Antibody variants against the CRISPR system Cms protein Csm2

The site on Csm2 poses a problem of mixed chemistry. Its helices expose methionine and aromatic side chains among lysines, arginines and acidic residues, so an antibody must cover the nonpolar patches without stranding charges away from water. Every structure and effect described here comes from computational prediction, not measurement.

The target, Csm2 from Pseudomonadota: MDLSKIKFPAEAGSGIFDSVAENAAKEIRDSKVNKKTQIRKFYDELIMWNERVQHSKISKEEKYIELEPFIKMLKAKVTYAKGRGHIDEKFQSIFNHCIDQIKDAKTLQHAKLFMEAVTGYSRELEK

The starting antibody Fv: VH: QVQLVQSGAEVKKPGASVKVSCKAFGYTFEDYGIHWVRQAPGQGLEWVGWISTFFGFTNYAQKFQGRVTMTRDTSISTAYMELSRLRSDDTAVYYCARSEDFHLTMDIWGQGTMVTVSS VL: DIQMTQSPSSVSASVGDRVTIACRASESITLFLNWYQQRPGKAPQLLIYAASDLQSGVPSRFSGSGSGTDFTLTINSLQPEDFATYYCQQSFSLPLTFGGGTKLEIK

The two are predicted to dock like this:
């Protein structure tokens, strides 16, 4: 798929949480390599870092700066999982493109929402 | 069987150092971080710090900063905690415990290592 | 650092009783709250994570509730093996911090 369609912050009226997320889900689902438990682990870890940022008592941006190293290091974990044959290059490319666009609390939230949409469409494709 | 097995009890004099080991069995060591938690006799639980076994990054409680070093050797699935410049109030049972990084929930604990600091 | 306050510091109860233990955080920790049981002379064991999720192998008489700053651990139909000290722990921010503990004594 064209990764340039995955852009944060998301613009109003874009298909990013809809048709773009569905296309990403199809590419990830069509792989015979991608282990569902590994995919789920990366989604859940991103979601849980986002929860800490969005609900912080200090400013969300201060919390984002504190946690940014852990969020960005998800790229290294995905690269390692690809090298072990647990995920494919398509998942790595999509996920790492999303992480690369995270710059602040808002773009972190959009990345989380995109991954939730992808997860939702992945369950539909299994049917 | 998933378990963490710690090294044996230590008796030290003030000013010395102690290094406690924590060996993991029955799971992929790099998938879980290791916490160290201590408990002085008759007292509650106190978090000492954490190490990411995958990355080697550490985070220490402020009161131990400068005196504690946490390391791991992934080839033997073992984490280590070294505490230097020991004082009598460092006398405690030291536990290791594992967690998934994002949860920070200590689901499996070692049996504890008694460290006694006395003159 | 997030301060965790447990109450009561001790409680006496009879087998079959229902016991509740309170835990309060100095700031919102959402659902990032764990409960541990420590029997005398033993390592702590995880009972509940994410405020209310029961760890595998833990009896259903244990339950957790709450969110934000106020949390409770409930033990229904107290058993003799429940004689222990209970700790809450926040997992929202580093450094991780524990409550002071609640010693449960069986009459």
């Amino acid at each position: 798929m064209d990764l340039s369609k995955i852009k944060f912050p998301a613009e109003a009226g874009s298909g990013i949480f809809d048709s773009v997320a569905e296309n990403a889900a199809k590419e990830i689902r069509d792989s015979k390599v991608n282990k569902k438990t590994q995919i789920r682990k990366f989604y859940d870890e991103l979601i849980m870092w986002n929860e800490r940022v969005q609900h912080s008592k200090i400013s969300k941006e201060e919390k984002y700066i504190e946690l940014e190293p852990f969020i960005k290091m998800l790229k290294a974990k995905v690269t390692y999982a690809k090298g072990r044959g647990h995920i494919d290059e398509k998942f790595q490319s999509i996920f790492n493109h999303c992480i690369d666009q995270i710059k602040d609390a808002k773009t972190l939230q959009h990345a989380k929402l995109f991954m939730e949409a992808v997860t939702g469409y992945s369950r539909e494709l299994e049917k | 069987q998933v378990q963490l097995v710690q090294s044996g009890a230590e008796v030290k004099k003030p000013g010395a150092s102690v290094k406690v080991s924590c060996k993991a069995f029955g799971y992929t060591f790099e998938d879980y971080g290791i916490h160290w938690v201590r408990q002085a006799p008759g007292q509650g639980l106190e978090w000492v710090g954490w190490i990411s076994t995958f990355f080697g990054f550490t985070n220490y409680a402020q009161k131990f900063q400068g005196r504690v070093t946490m390391t791991r050797d992934t080839s033997i699935s073992t984490a280590y905690m070294e505490l230097s410049r020991l004082r009598s109030d460092d006398t405690a049972v030291y536990y290791c415990a594992r967690s998934e990084d994002f949860h920070l929930t200590m689901d499996i604990w070692g049996q504890g290592t008694m460290v006694t600091v006395s003159s | 650092d997030i301060q965790m306050t447990q109450s009561p510091s001790s409680v006496s109860a009879s087998v079959g009783d229902r016991v509740t233990i309170a835990c309060r955080a100095s700031e919102s920790i959402t659902l990032f709250l764990n409960w541990y049981q420590q029997r005398p002379g033993k390592a702590p064991q995880l009972l509940i994570y994410a405020a209310s999720d029961l760890q595998s192998g833990v009896p259903s008489r244990f339950s957790g509730s709450g969110s934000g700053t106020d949390f409770t651990l409930t033990i229904n139909s107290l058993q003799p093996e429940d004689f222990a000290t209970y700790y809450c722990q926040q997992s929202f921010s580093l450094p991780l911090t524990f409550g002071g503990g609640t010693k449960l004594e069986i009459k």

Numbering runs sequentially along each chain and follows no antibody scheme. In the starting model, the aromatic residues of heavy-chain CDR-H2 cover target Phe70, Met73 and their neighbors, while light-chain CDR-L1 and CDR-L3 gather around target Arg52 and His55. Each variant is compared with the parent sequence, meaning the best design up to that point.

The light-chain F32L variant is predicted to bind Csm2 less avidly than the parent sequence. Phe32, in CDR-L1, lies against target Met48, Glu51 and Arg52. Leucine is still hydrophobic but lacks the broad, flat face that presumably suits these long side chains. The variant cannot be placed reliably on the target, so its own contacts are unknown.

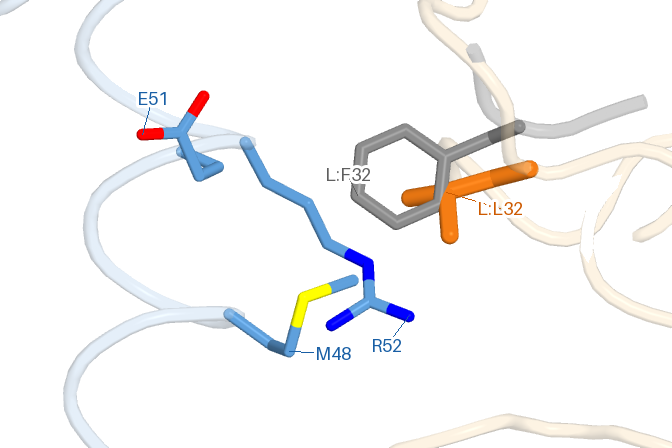
Light-chain F32L, with the old side chain in gray, the new one in orange, and target Met48, Glu51 and Arg52 in blue. Each close-up shows one of several predicted models, with close polar atoms joined by dashes; the text counts only contacts that most of the models share.

For light-chain F32Y, the predicted strength of binding shrinks. Tyrosine keeps the ring and adds only a hydroxyl, which may be hard to fit or to strip of water here. No dependable pose confirms that, but aromatic character alone appears insufficient.

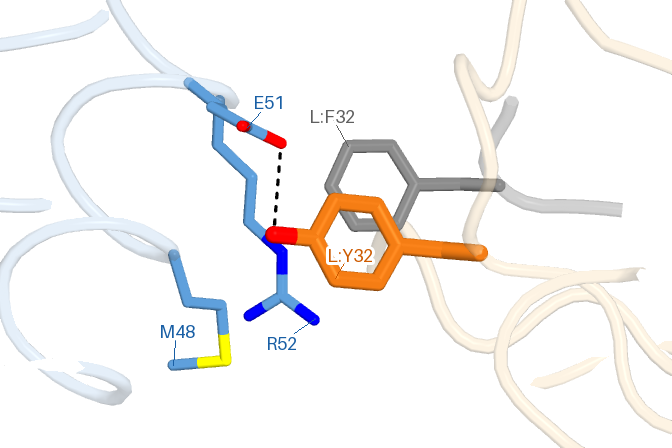
Light-chain F32Y beside target Met48, Glu51 and Arg52.

Light-chain F92V is computed to be unfavorable for binding. In CDR-L3, Phe92 rests against target Arg52, His55 and Ser56 and makes a backbone hydrogen bond to that arginine. A short, branched valine probably cannot span the same surface, although its placement is uncertain.

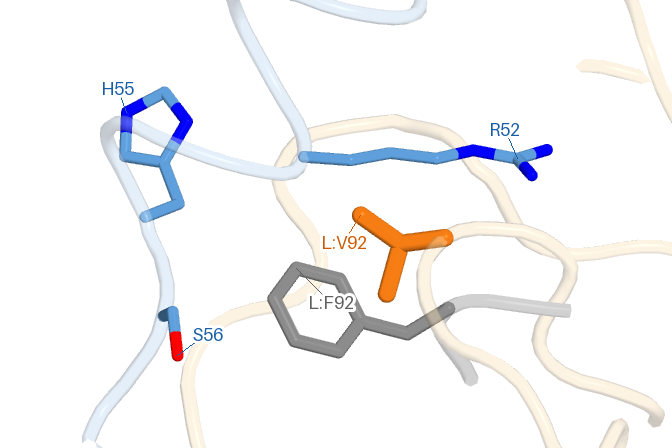
Light-chain F92V with target Arg52, His55 and Ser56.

With heavy-chain F55Y and light-chain F32D together, the antibody is predicted to bind more weakly than the parent sequence. Heavy-chain Phe55 covers target Met73, Ala76 and Lys77, and the mutation adds a polar group to that contact. Light-chain Asp32 would replace a ring with a negative charge near target Glu51. Either could hurt, and the variant's geometry is unresolved.

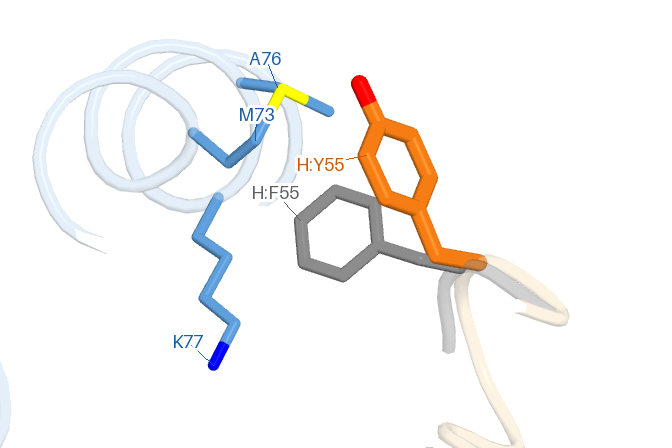
Heavy-chain F55Y, laid onto the parent's pose, with target Met73, Ala76 and Lys77.

The variant combining light-chain T30H and F32K is expected to bind less avidly than the parent sequence. Thr30 normally touches target His55, and histidine would need more room there. Lys32 could in principle pair with target Glu51, but no trustworthy pose shows this. Losing the ring is a plausible cost, though the two mutations cannot be separated.

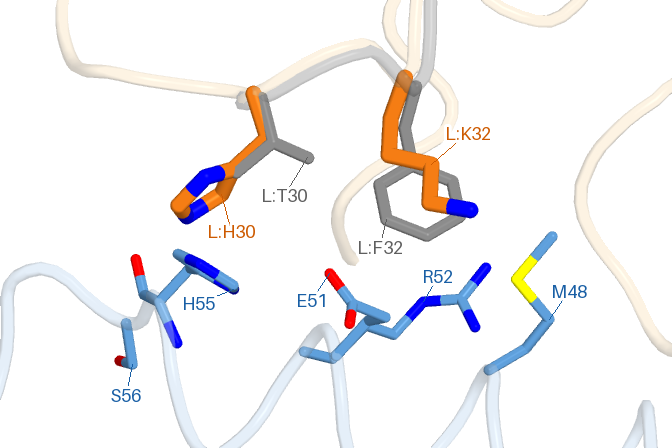
Light-chain T30H and F32K, laid onto the parent's pose, with target Met48, Glu51, Arg52, His55 and Ser56.

For heavy-chain H103I with light-chain E27Q, modelled binding weakens. His103, in CDR-H3, only grazes target Met48 and Arg52, while light-chain Glu27 lies against target Lys57. Glutamine gives up a charge that may attract that lysine, and isoleucine changes the shape that CDR-H3 presents. Without a settled pose, neither can be singled out.

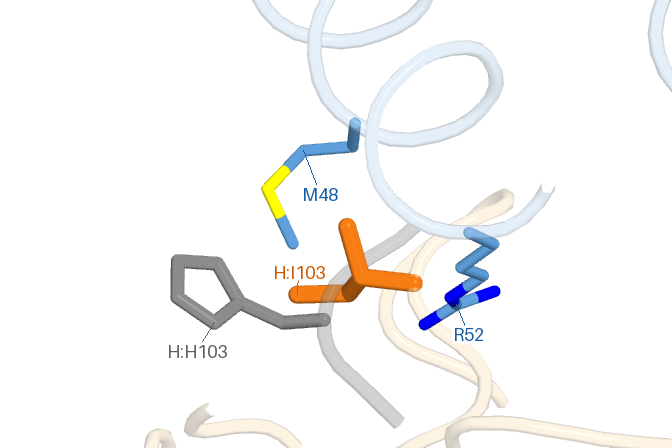
Heavy-chain H103I near target Met48 and Arg52.

Light-chain T30S with F32K is predicted to be unfavorable. Serine keeps threonine's hydroxyl but drops a methyl group beside target His55, and the new contacts are undetermined. Both a larger and a smaller residue at position 30 fare poorly alongside Lys32, which casts suspicion on the shared mutation without isolating it.

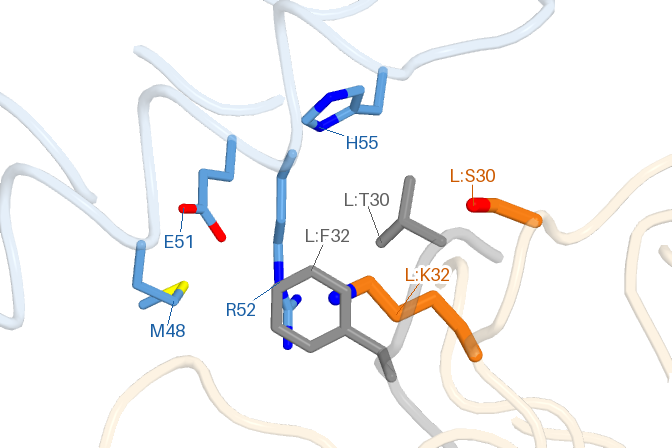
Light-chain T30S and F32K with target Met48, Glu51, Arg52 and His55.

With heavy-chain L104T, the antibody is expected to bind more weakly than the parent sequence. Leu104, in CDR-H3, makes only glancing contact with target Arg52, and the threonine cannot be located reliably, so the contacts do not explain the loss. The parent sequence is still the starting one.

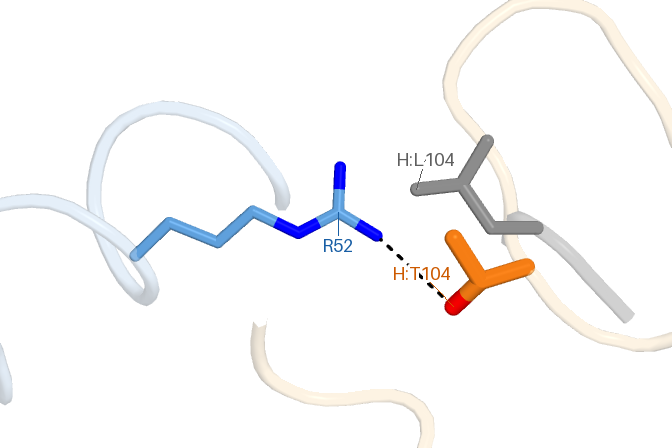
Heavy-chain L104T near target Arg52.

The heavy-chain S52I variant is predicted to bind far more avidly than the parent sequence. Ser52, in CDR-H2, has no consistent contact with the target, whereas isoleucine reaches target Phe70 and Met73. Heavy-chain Trp50, Phe55 and Phe57 already border this patch, so the added hydrocarbon probably fills a gap in a hydrophobic cluster. S52I is carried forward.

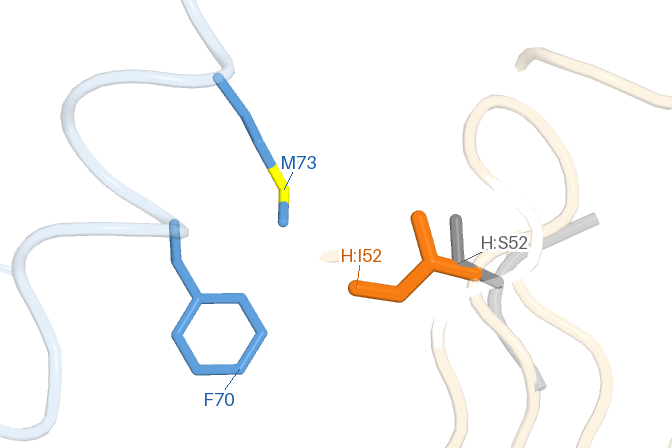
Heavy-chain S52I with target Phe70 and Met73.

For heavy-chain D101Y, the predicted strength of binding falls sharply. Asp101, in CDR-H3, sits near the like charge of target Glu45 in the starting model, but in the current parent it forms a salt bridge with target Lys77. Tyrosine removes the charge and adds bulk, either of which could account for the loss; where its ring would sit is unclear.

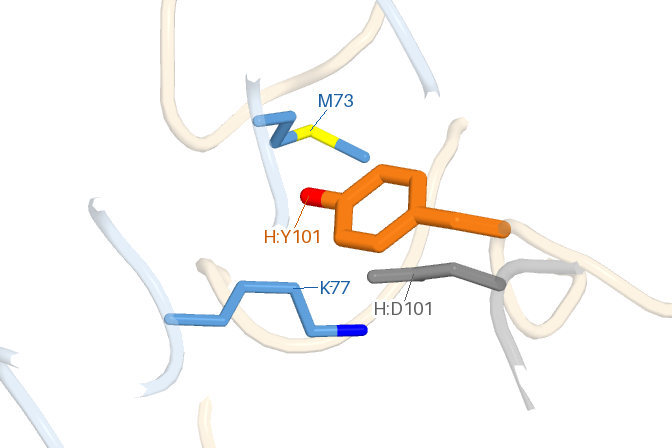
Heavy-chain D101Y with target Met73 and Lys77.

Heavy-chain D31W with H103W is computed to be strongly unfavorable. In the parent, Asp31 of CDR-H1 forms a salt bridge with target Arg84, and His103 now leans on target Met48. The tryptophans remove that ion pair and may crowd CDR-H3, but no credible pose emerges and their effects cannot be told apart.

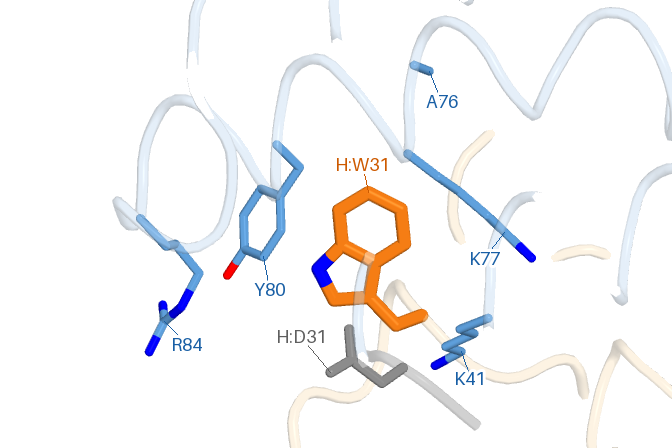
Heavy-chain D31W with target Lys41, Ala76, Lys77, Tyr80 and Arg84.

With heavy-chain D31Y alone, the antibody is predicted to bind far more weakly than the parent sequence. The tyrosine does find partners, contacting target Tyr80 and His86 and hydrogen bonding to the latter. These apparently fail to repay the lost salt bridge to target Arg84, suggesting that charge matters more here than added surface.

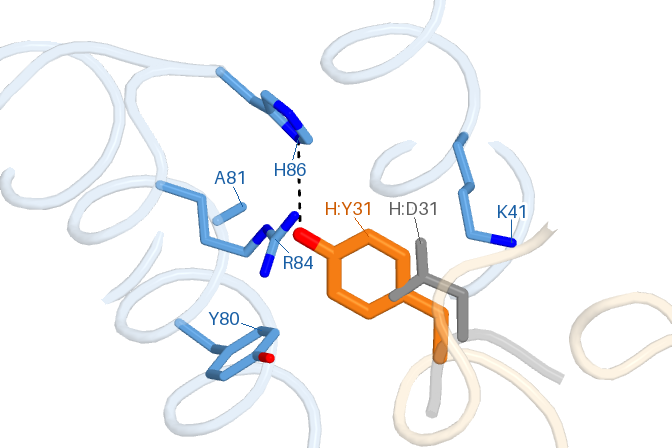
Heavy-chain D31Y with target Tyr80, Arg84 and His86.

The variant with heavy-chain D31E and light-chain L31K is expected to bind more avidly than the parent sequence. Glutamate preserves the salt bridge to target Arg84, perhaps reaching it more comfortably with its extra methylene. Light-chain position 31 has no lasting target contact as either leucine or lysine. The contacts do not reveal which mutation helps, and both are carried forward.

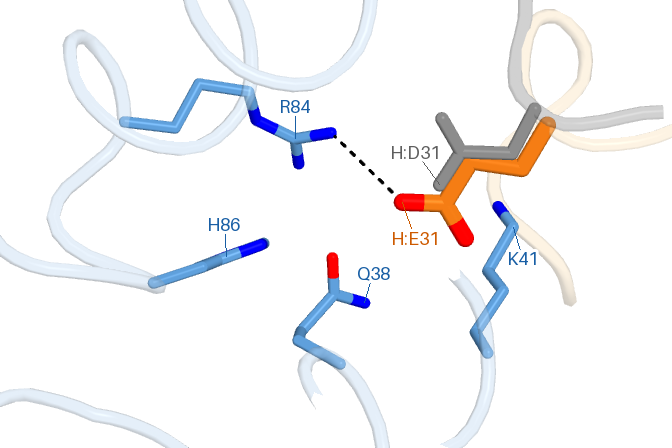
Heavy-chain D31E with target Gln38, Lys41, Arg84 and His86.

For heavy-chain H103T, the predicted strength of binding grows. Threonine sits against target Met48 just as histidine does, so no new partner explains the gain. A smaller side chain offering both a methyl and a hydroxyl may simply fit this mixed surface better. The mutation is kept.

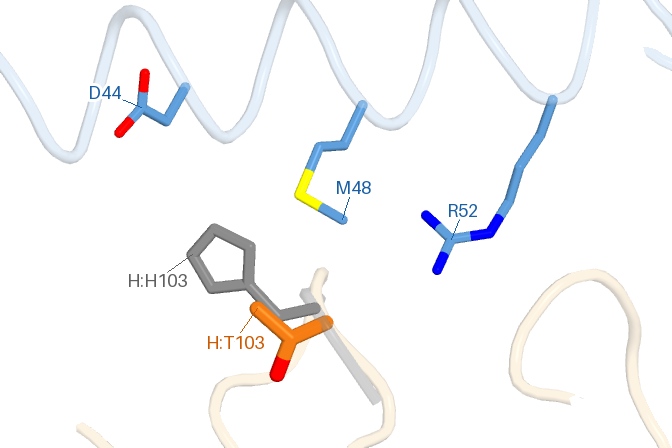
Heavy-chain H103T with target Asp44, Met48 and Arg52.

The best design overall carries heavy-chain D31E, S52I and H103T with light-chain L31K. Its interface is modelled with confidence, and it is predicted to bind far better than the starting antibody.

Its sequence: VH: QVQLVQSGAEVKKPGASVKVSCKAFGYTFEEYGIHWVRQAPGQGLEWVGWIITFFGFTNYAQKFQGRVTMTRDTSISTAYMELSRLRSDDTAVYYCARSEDFTLTMDIWGQGTMVTVSS VL: DIQMTQSPSSVSASVGDRVTIACRASESITKFLNWYQQRPGKAPQLLIYAASDLQSGVPSRFSGSGSGTDFTLTINSLQPEDFATYYCQQSFSLPLTFGGGTKLEIK

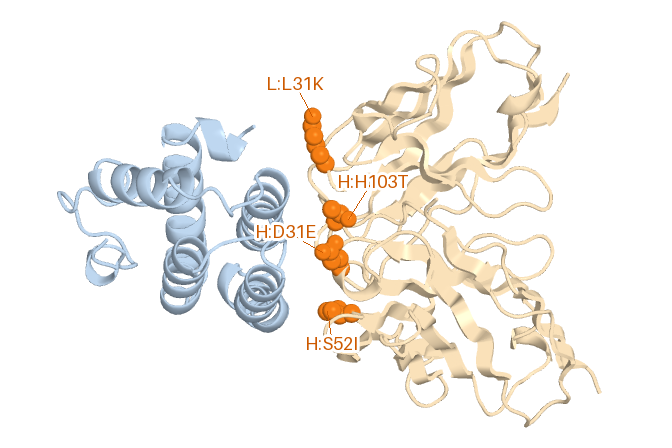
The whole final complex, with the target in pale blue, the antibody in pale orange, and side chains that differ from the start as orange spheres.

The predictions favor a well-filled hydrophobic CDR-H2, with heavy-chain Ile52 among Trp50, Phe54, Phe55 and Phe57, covering the target helix from Phe70 to Tyr80. In CDR-H3, heavy-chain Phe102 lies along the target from Lys41 to Trp49, flanked by an acid at 101 for target Lys77 and a compact threonine at 103 against target Met48. Leucine is preferred to threonine at heavy-chain 104. An acid is also favored at heavy-chain 31, near target Arg84, although that salt bridge is not among the final model's main contacts.

On the light chain, the predictions favor phenylalanine at 32 and 92 around target Arg52, which also makes backbone hydrogen bonds with light-chain Ser91 and Phe92. The changes to avoid are shrinking those rings, adding a hydroxyl or probably a charge at light-chain 32, and trading the acids at heavy-chain 31 and 101 for aromatic bulk.